The target is an ArsR-type helix-turn-helix domain protein from Actinomycetes, with the sequence: MDFEPLGPDAPLYAIKANLFKALAHPVRIRVLEVLVDAGADGATIDDLAEQSSFDATALAQQLSVLRRHGAVTARRSGDEVRYDVAHPRIGELLAVAKAFLHDTTGRAHPAGRPQLRAVPHPDH

The starting design is an 84-residue minibinder: SNELERIINLGDEMELLVAENIKNMTDDVLKELEKYYDEAVKLIEKYIEENKDDKEKVQEGKEEYEFGKMLFEGSKARVERAKQ

This is the structural model for those sequences.
């Protein structure tokens, strides 16, 4: 994935583009979803593998990208490394994307069939 | 810059090695992690010396080094716990 090299005075739209590039991978989206759901507890790679069904090596490769681009942080917890979303606003961004897809395609429902008549979500 | 890039790459390699061995961390894997960590220690010492007048560069290097250190120390603790 090619990221724009950014100086300290980069315009916001270039910074936004790099953020979206960091998110533009199905494994990275799934990692962020699991971490948002984990809240303050975060998750180890083993937790992520268990909840995502991706193998740990694939997860580590994508975690490296997410850490590099400020979407995820890592912390030591005893003899483990735990990962967290870098900021709760990541959860809000994902929620807006889900609402958008629901409203335009009907695909926000995990169980399946597209809804022919979308119902607005009350809490964004 | 070359030292910082190598420190970053060592951290990424250690993250992969930990992930590959997450269910069974052995002494042999820990020895390999230690080789990566020992190289990162030498590189951060050199990087700090070369950039000692630039606080921002020194902090950046330390942050990248600390990630690899965290991976090694966590793995070492895991191996020691498994021996109890």

The site spans a helical face of the target bearing T57, S64, R67 and R68, and adjacent strands bearing A74, R76 and Y83, with D79 in their connecting loop. The binder covers it with its first and third helices. All structures and binding outcomes here are computed predictions, not measurements. Each trial mutates the incumbent, the best design so far, and is compared with it.

In the first trial, grafting E20K/G74S/R78K onto the starting design greatly improves its predicted grip on the target. On the binder's third helix, S74 rests against target R76, D79 and E80, which glycine only grazed, and K78 settles against target D79. On the first helix, position 20 remains marginal to target T57. A closer fit to the acidic loop and a more positive overall charge may both help, though their shares cannot be separated. This variant becomes the incumbent.

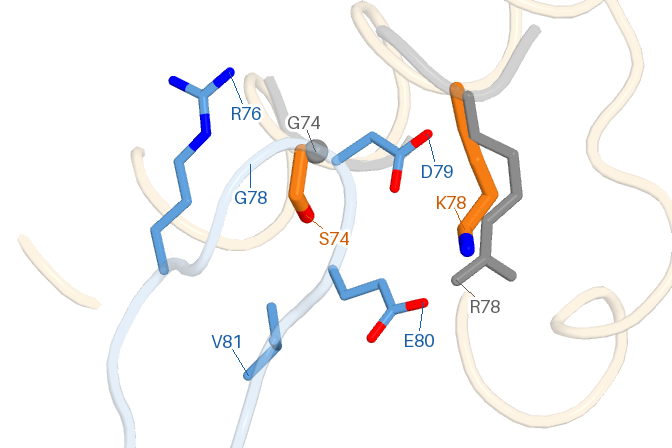
G74S/R78K near target R76, D79 and E80, with old side chains gray, new ones orange and target residues blue. Each close-up shows one of several predicted models, with close polar atoms joined by dashes; some don't hold up in repeat predictions, and the text doesn't count them.

Under I8Y/G11I, predicted affinity moves upward, and both first-helix mutations are kept. Binder Y8 preserves isoleucine's packing and backbone hydrogen bond with target R68, while I11 only skims target R67 and R68. Target R67 trades its salt bridges with binder D12 and E15 for one with E64. Replacing glycine may steady the helix, but the contacts offer no clear explanation.

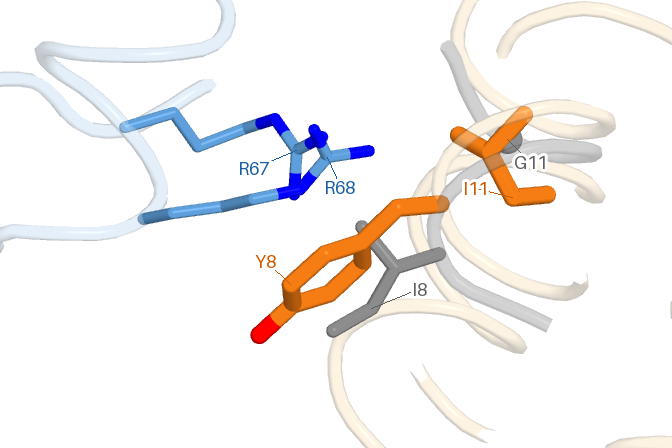
I8Y/G11I beside target R67 and R68.

It is through K23R/F67W that the binder is next modified, and its predicted affinity falls. In the loop after the first helix, R23 retains lysine's salt bridge to target D46. On the third helix, W67 keeps phenylalanine's contacts with target R67, A74 and Y83 and reaches V81, but binder E15 loses its hydrogen bond to Y83. The larger ring may disturb the fit despite touching more of the target.

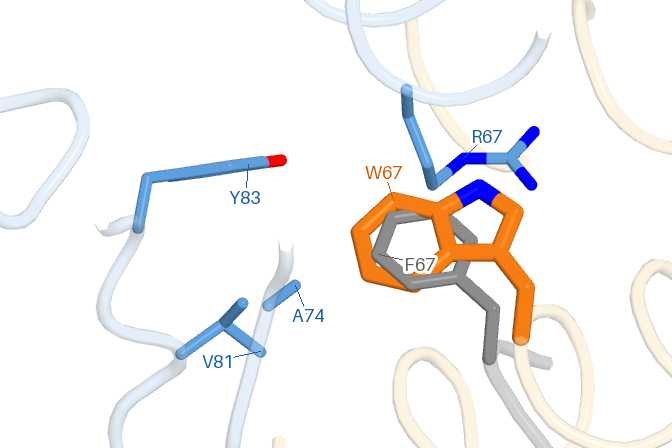
F67W among target R67, A74, V81 and Y83.

The E73M/S74L variant is predicted to bind the target worse. Binder L74 adds contact with target R76, but methionine cannot reproduce the salt bridge that E73 makes to that arginine. Exchanging polar groups for hydrocarbon on this charged patch probably costs more than the packing returns.

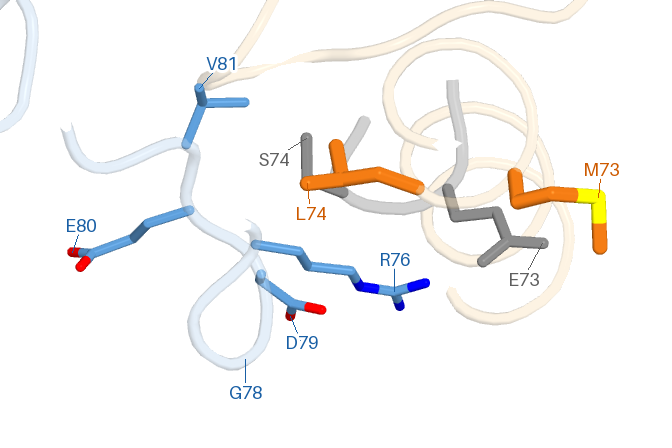
E73M/S74L near target R76, D79 and E80.

Should D12E/K78L be adopted, the target is expected to be held far more weakly. Binder E12 still pairs with target R68 and L78 still touches target D79, but the salt bridges from binder E64 to target R68 and from E73 to target R76 disappear. The longer acid may upset the arrangement around R68, and leucine offers the acidic loop no complementary charge.

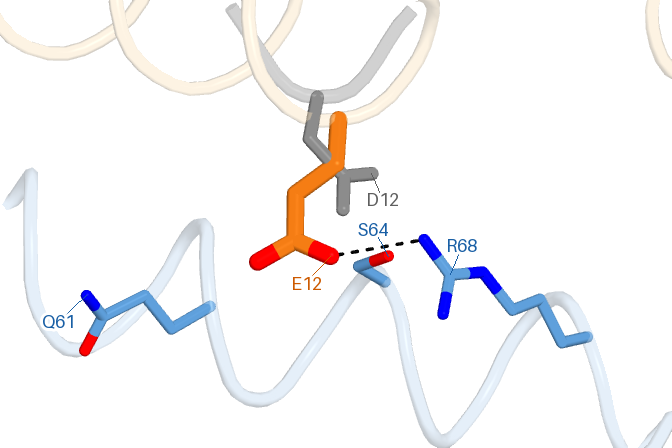
D12E beside target Q61, S64 and R68.

Grafting I11E/E15Y/E64H onto the incumbent sharply loosens its predicted grip. Binder E11 gains a salt bridge to target R67, and Y15 lies against target A60, S64 and Y83, giving up glutamate's hydrogen bond to Y83. Histidine at binder position 64 forfeits the salt bridges to target R67 and R68. That loss is a plausible cause, and the new acid on the first helix does not rescue the variant.

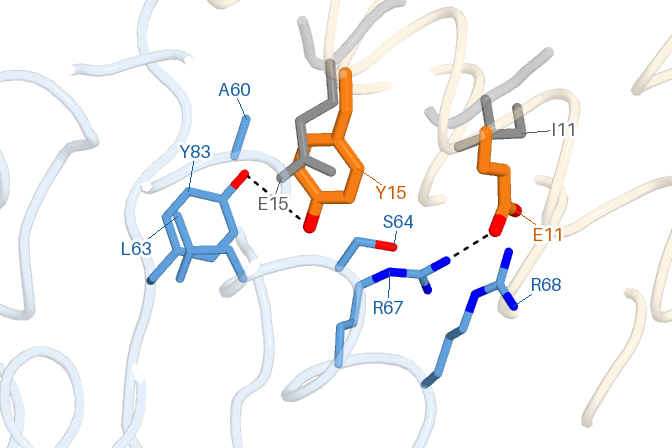
I11E/E15Y near target A60, S64, R67 and Y83.

Under Y8V/K23Y/M70K/L71V, computed affinity drops steeply. No reliable bound arrangement emerges, so only the former contacts can be read: binder Y8 lay against target R68, K23 paired with target D46, M70 covered target A74 and R75, and L71 brushed target V81. Lysine at position 70 would bring positive charge close to the target's strand arginines, one of several possible liabilities.

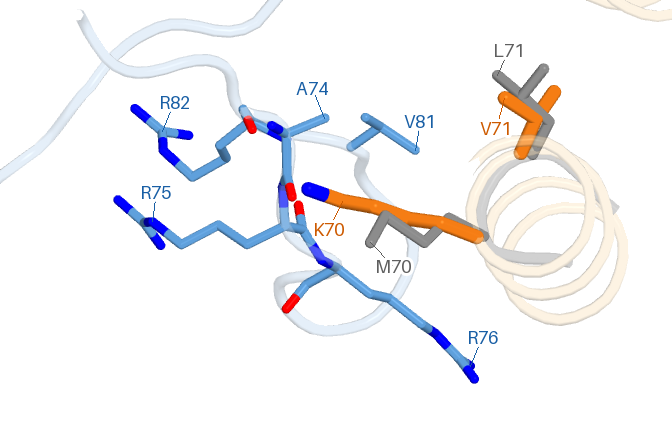
M70K/L71V, laid onto the incumbent's pose, near target A74, R75, R76 and V81.

It is through E15G/K23H/E56V/E60K that the binder changes next, and its predicted affinity rises. Binder positions 56 and 60, on the third helix, previously had no lasting contact. Now V56 and K60 both lean on target P5, and K60 hydrogen-bonds to the backbone of target R68. Binder G15 surrenders the hydrogen bond to target Y83, H23 meets target D46 through a hydrogen bond instead of a salt bridge, and L16 and A19 gain packing on the target's helical face. The wider footprint, a closer-seated first helix or the removal of acids could each contribute. All four mutations are carried forward.

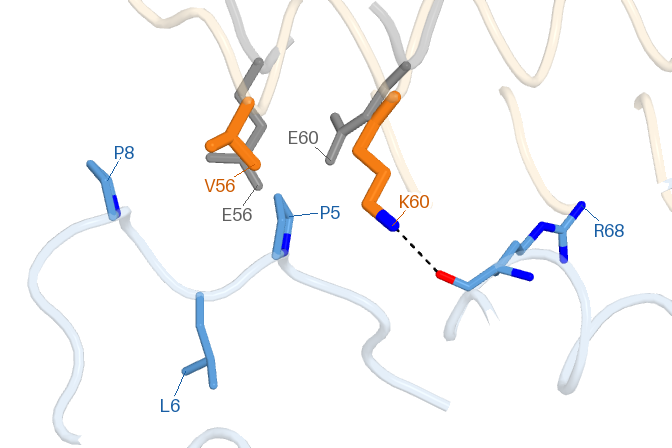
E56V/E60K near target P5, L6, P8 and R68.

The D12E/A19L variant is modelled as binding worse. Binder E12 loses aspartate's hydrogen bond to target S64 and its salt bridge to R68. Binder L19 touches target A56 and T57, as alanine did, but neighbouring L16 and K20 lift away from T57. The larger side chains appear to prop the first helix off the surface.

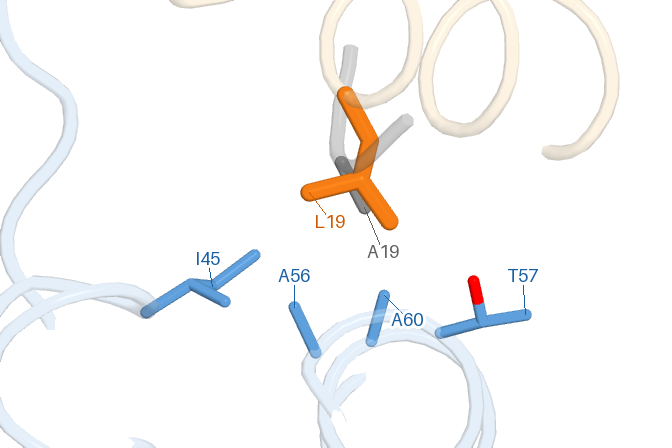
A19L facing target I45, A56, T57 and A60.

Should Y8H/A19L/E64S be adopted, the predicted hold on the target weakens. Binder H8 keeps contact with target R68 and exchanges packing on target F3 for a hydrogen bond to target D2. Serine at binder position 64 loses the salt bridges to target R67 and R68. Binder L16 and K20 again leave target T57, which strengthens the inference that leucine is too large for position 19.

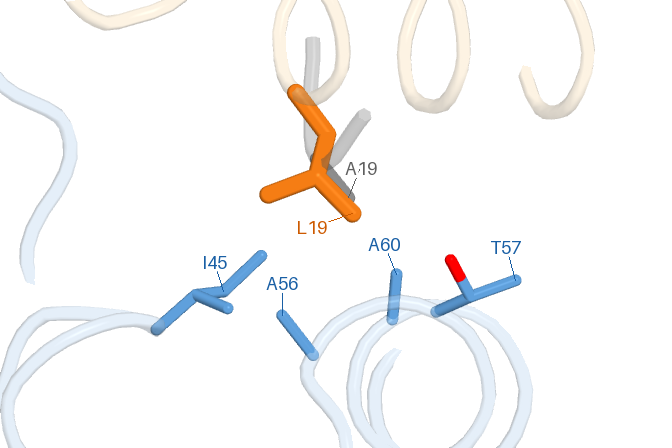
A19L opposite target A56 and T57, with I45 and A60 nearby.

Grafting E63S/E64N/E73P/K78V onto the incumbent greatly weakens its modelled grip. Binder position 63 stays peripheral, and N64 makes only a hydrogen bond to target R67 where glutamate bridged R67 and R68. Binder P73 loses the salt bridge to target R76, and V78 leaves target D79. Charge pairing is thus stripped along the third helix, which proline may also distort.

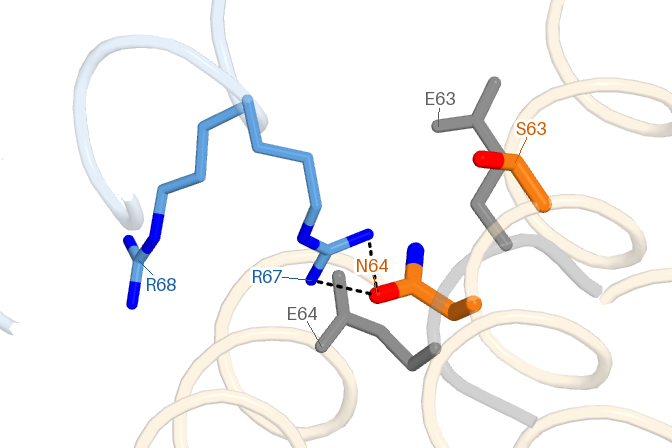
E63S/E64N beside target R67 and R68.

Under Y8E/E64R/K78E, predicted affinity moves far downward, and the complex cannot be placed with confidence. Judging from the incumbent, binder R64 would face target R67 and R68, and E78 would face target D79, so repulsion is likely at both ends. Glutamate at position 8 also removes the ring that lay against target F3 and R68.

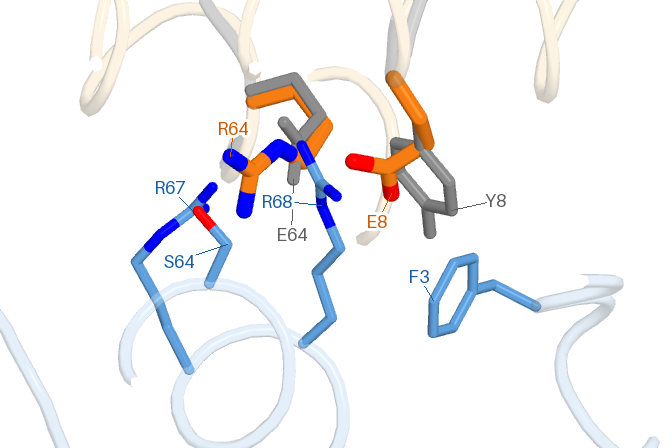
Y8E/E64R, laid onto the incumbent's pose, near target F3, S64, R67 and R68.

It is through D12E/K78H/R81H that the binder is altered, and its expected affinity falls. Both histidines, mostly uncharged at neutral pH, make little contact with target D79, and the salt bridge from binder R81 is gone. Binder E12 pairs with target R68 but misses target S64, while binder E64 loses R68. Every trial containing D12E has fared worse, suggesting that aspartate's length suits this spot, although the mutation never appears alone.

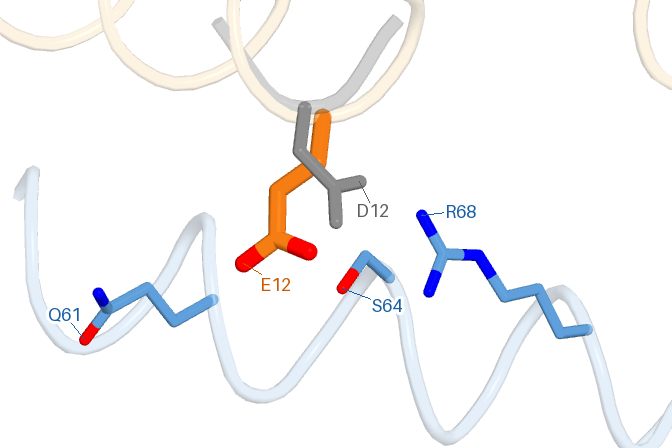
D12E near target Q61, S64 and R68.

The I22A/S74A variant is predicted to bind about as well as the incumbent, which stays. Binder loop position 22 only skirts target D46 with either side chain. Alanine at binder position 74 packs against target D79 and E80 just as serine does, so the hydroxyl seems dispensable.

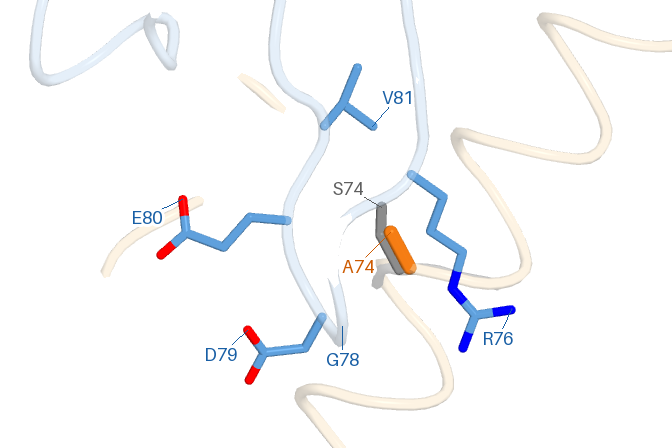
S74A near target R76, D79 and E80.

Should K20G/E63N/F67M be adopted, the target is expected to be held about equally tightly, so the incumbent remains. Binder G20 largely withdraws from target T57, and N63 stays at the margin of target R67. Binder M67 reproduces phenylalanine's packing on target R67, A74 and Y83, suggesting that a flexible hydrophobic chain can stand in for the ring. Binder K60 loses its contacts without evident net cost.

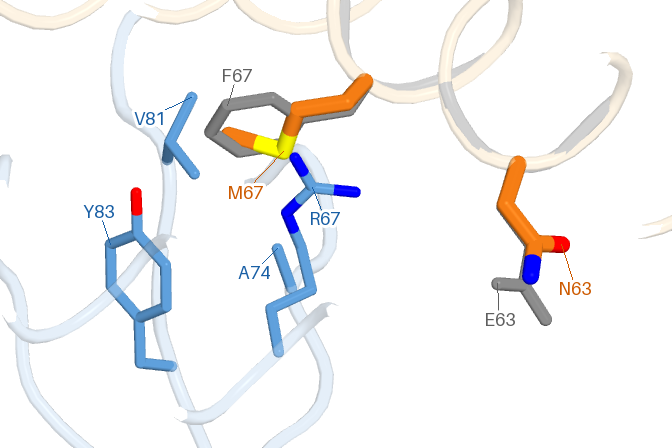
E63N/F67M near target R67, A74, V81 and Y83.

Grafting K20R/E63R/E73D/A77L onto the incumbent leaves its predicted grip essentially unchanged, and nothing is kept. Binder R20 still rests on target T57, D73 preserves the salt bridge to target R76, and L77 extends from target D79 to G78. Binder R63 hydrogen-bonds to the backbone of target R68 as K60 lets go, but brings like charge close to target R67 and R68. These gains and costs may cancel.

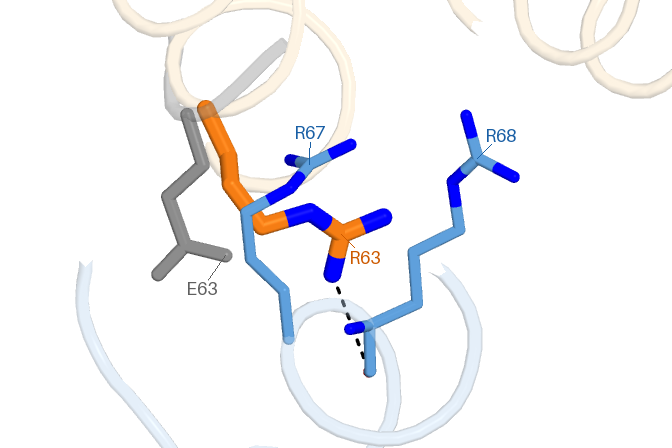
E63R beside target R67 and R68.

Under L16Q/K20D/A77G, computed affinity scarcely moves, and the incumbent stands. Binder Q16 loses most of leucine's packing on target T57 and Q61, and G77 recedes from target D79. In possible compensation, binder D20 hydrogen-bonds to target T57 and K78 forms a salt bridge with target E80. Position 20 apparently tolerates either charge.

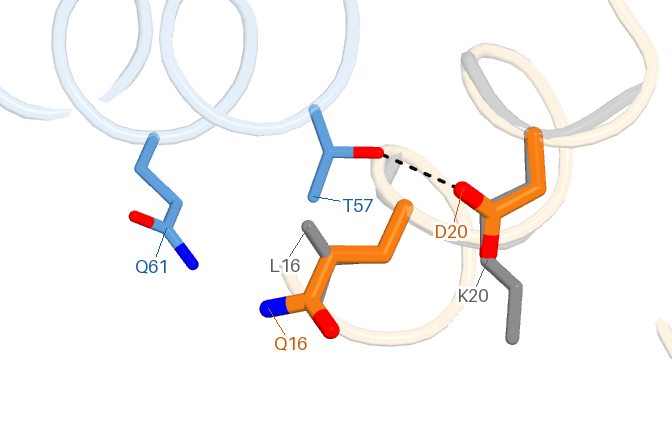
L16Q/K20D facing target T57 and Q61.

It is through Y8Q/I22H/A77W that the binder is modified, and its predicted affinity holds steady, so the variant is not adopted. Binder Q8 gives up target F3 but keeps the packing and backbone hydrogen bond with target R68. Binder H22 hydrogen-bonds to target D46, and W77 spreads over target G78 and D79, while K60 again disengages. The added contacts at these edges bring no net benefit.

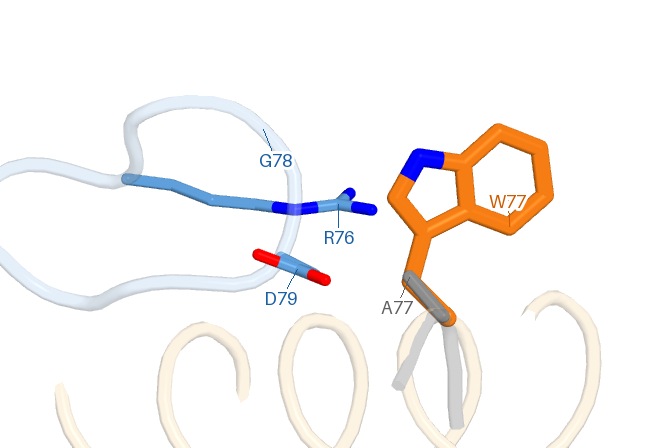
A77W near target R76, G78 and D79.

The best design combines the first, second and eighth trials. It has a confidently modelled interface and is predicted to bind far better than the starting design: SNELERIYNLIDEMGLLVAKNIHNMTDDVLKELEKYYDEAVKLIEKYIEENKDDKVKVQKGKEEYEFGKMLFESSKAKVERAKQ

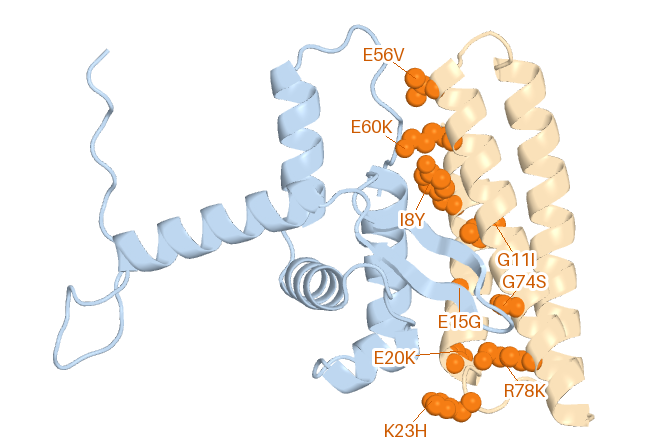
The final complex, with the target pale blue, the binder pale orange and side chains that differ from the start as orange spheres.

Although mutations were always tested in groups, the predictions consistently favor charge complementarity. On the binder, they favor aspartate at 12 for target S64 and R68, glutamate at 64 for target R67 and R68, and either acid at 73 for target R76. Lysine at 78 and arginine at 81 suit the acidic loop around target D79.

Between these charges, the favored binder has alanine at 19 against target A56 and T57, phenylalanine or methionine at 67 against target A74 and Y83, methionine at 70 over the strands, and serine or alanine at 74. Tyrosine or glutamine serves at 8 beside target R68. Valine at 56 and lysine at 60 reach target P5, though the lysine's contacts seem expendable, and binder positions 20, 22, 63 and 77 are permissive.

The predictions disfavor removing or reversing the paired charges, lengthening the acid at 12, and putting proline in the third helix. They also weigh against leucine at 19 or 74 and tryptophan at 67, where added bulk accompanied weaker modelled binding.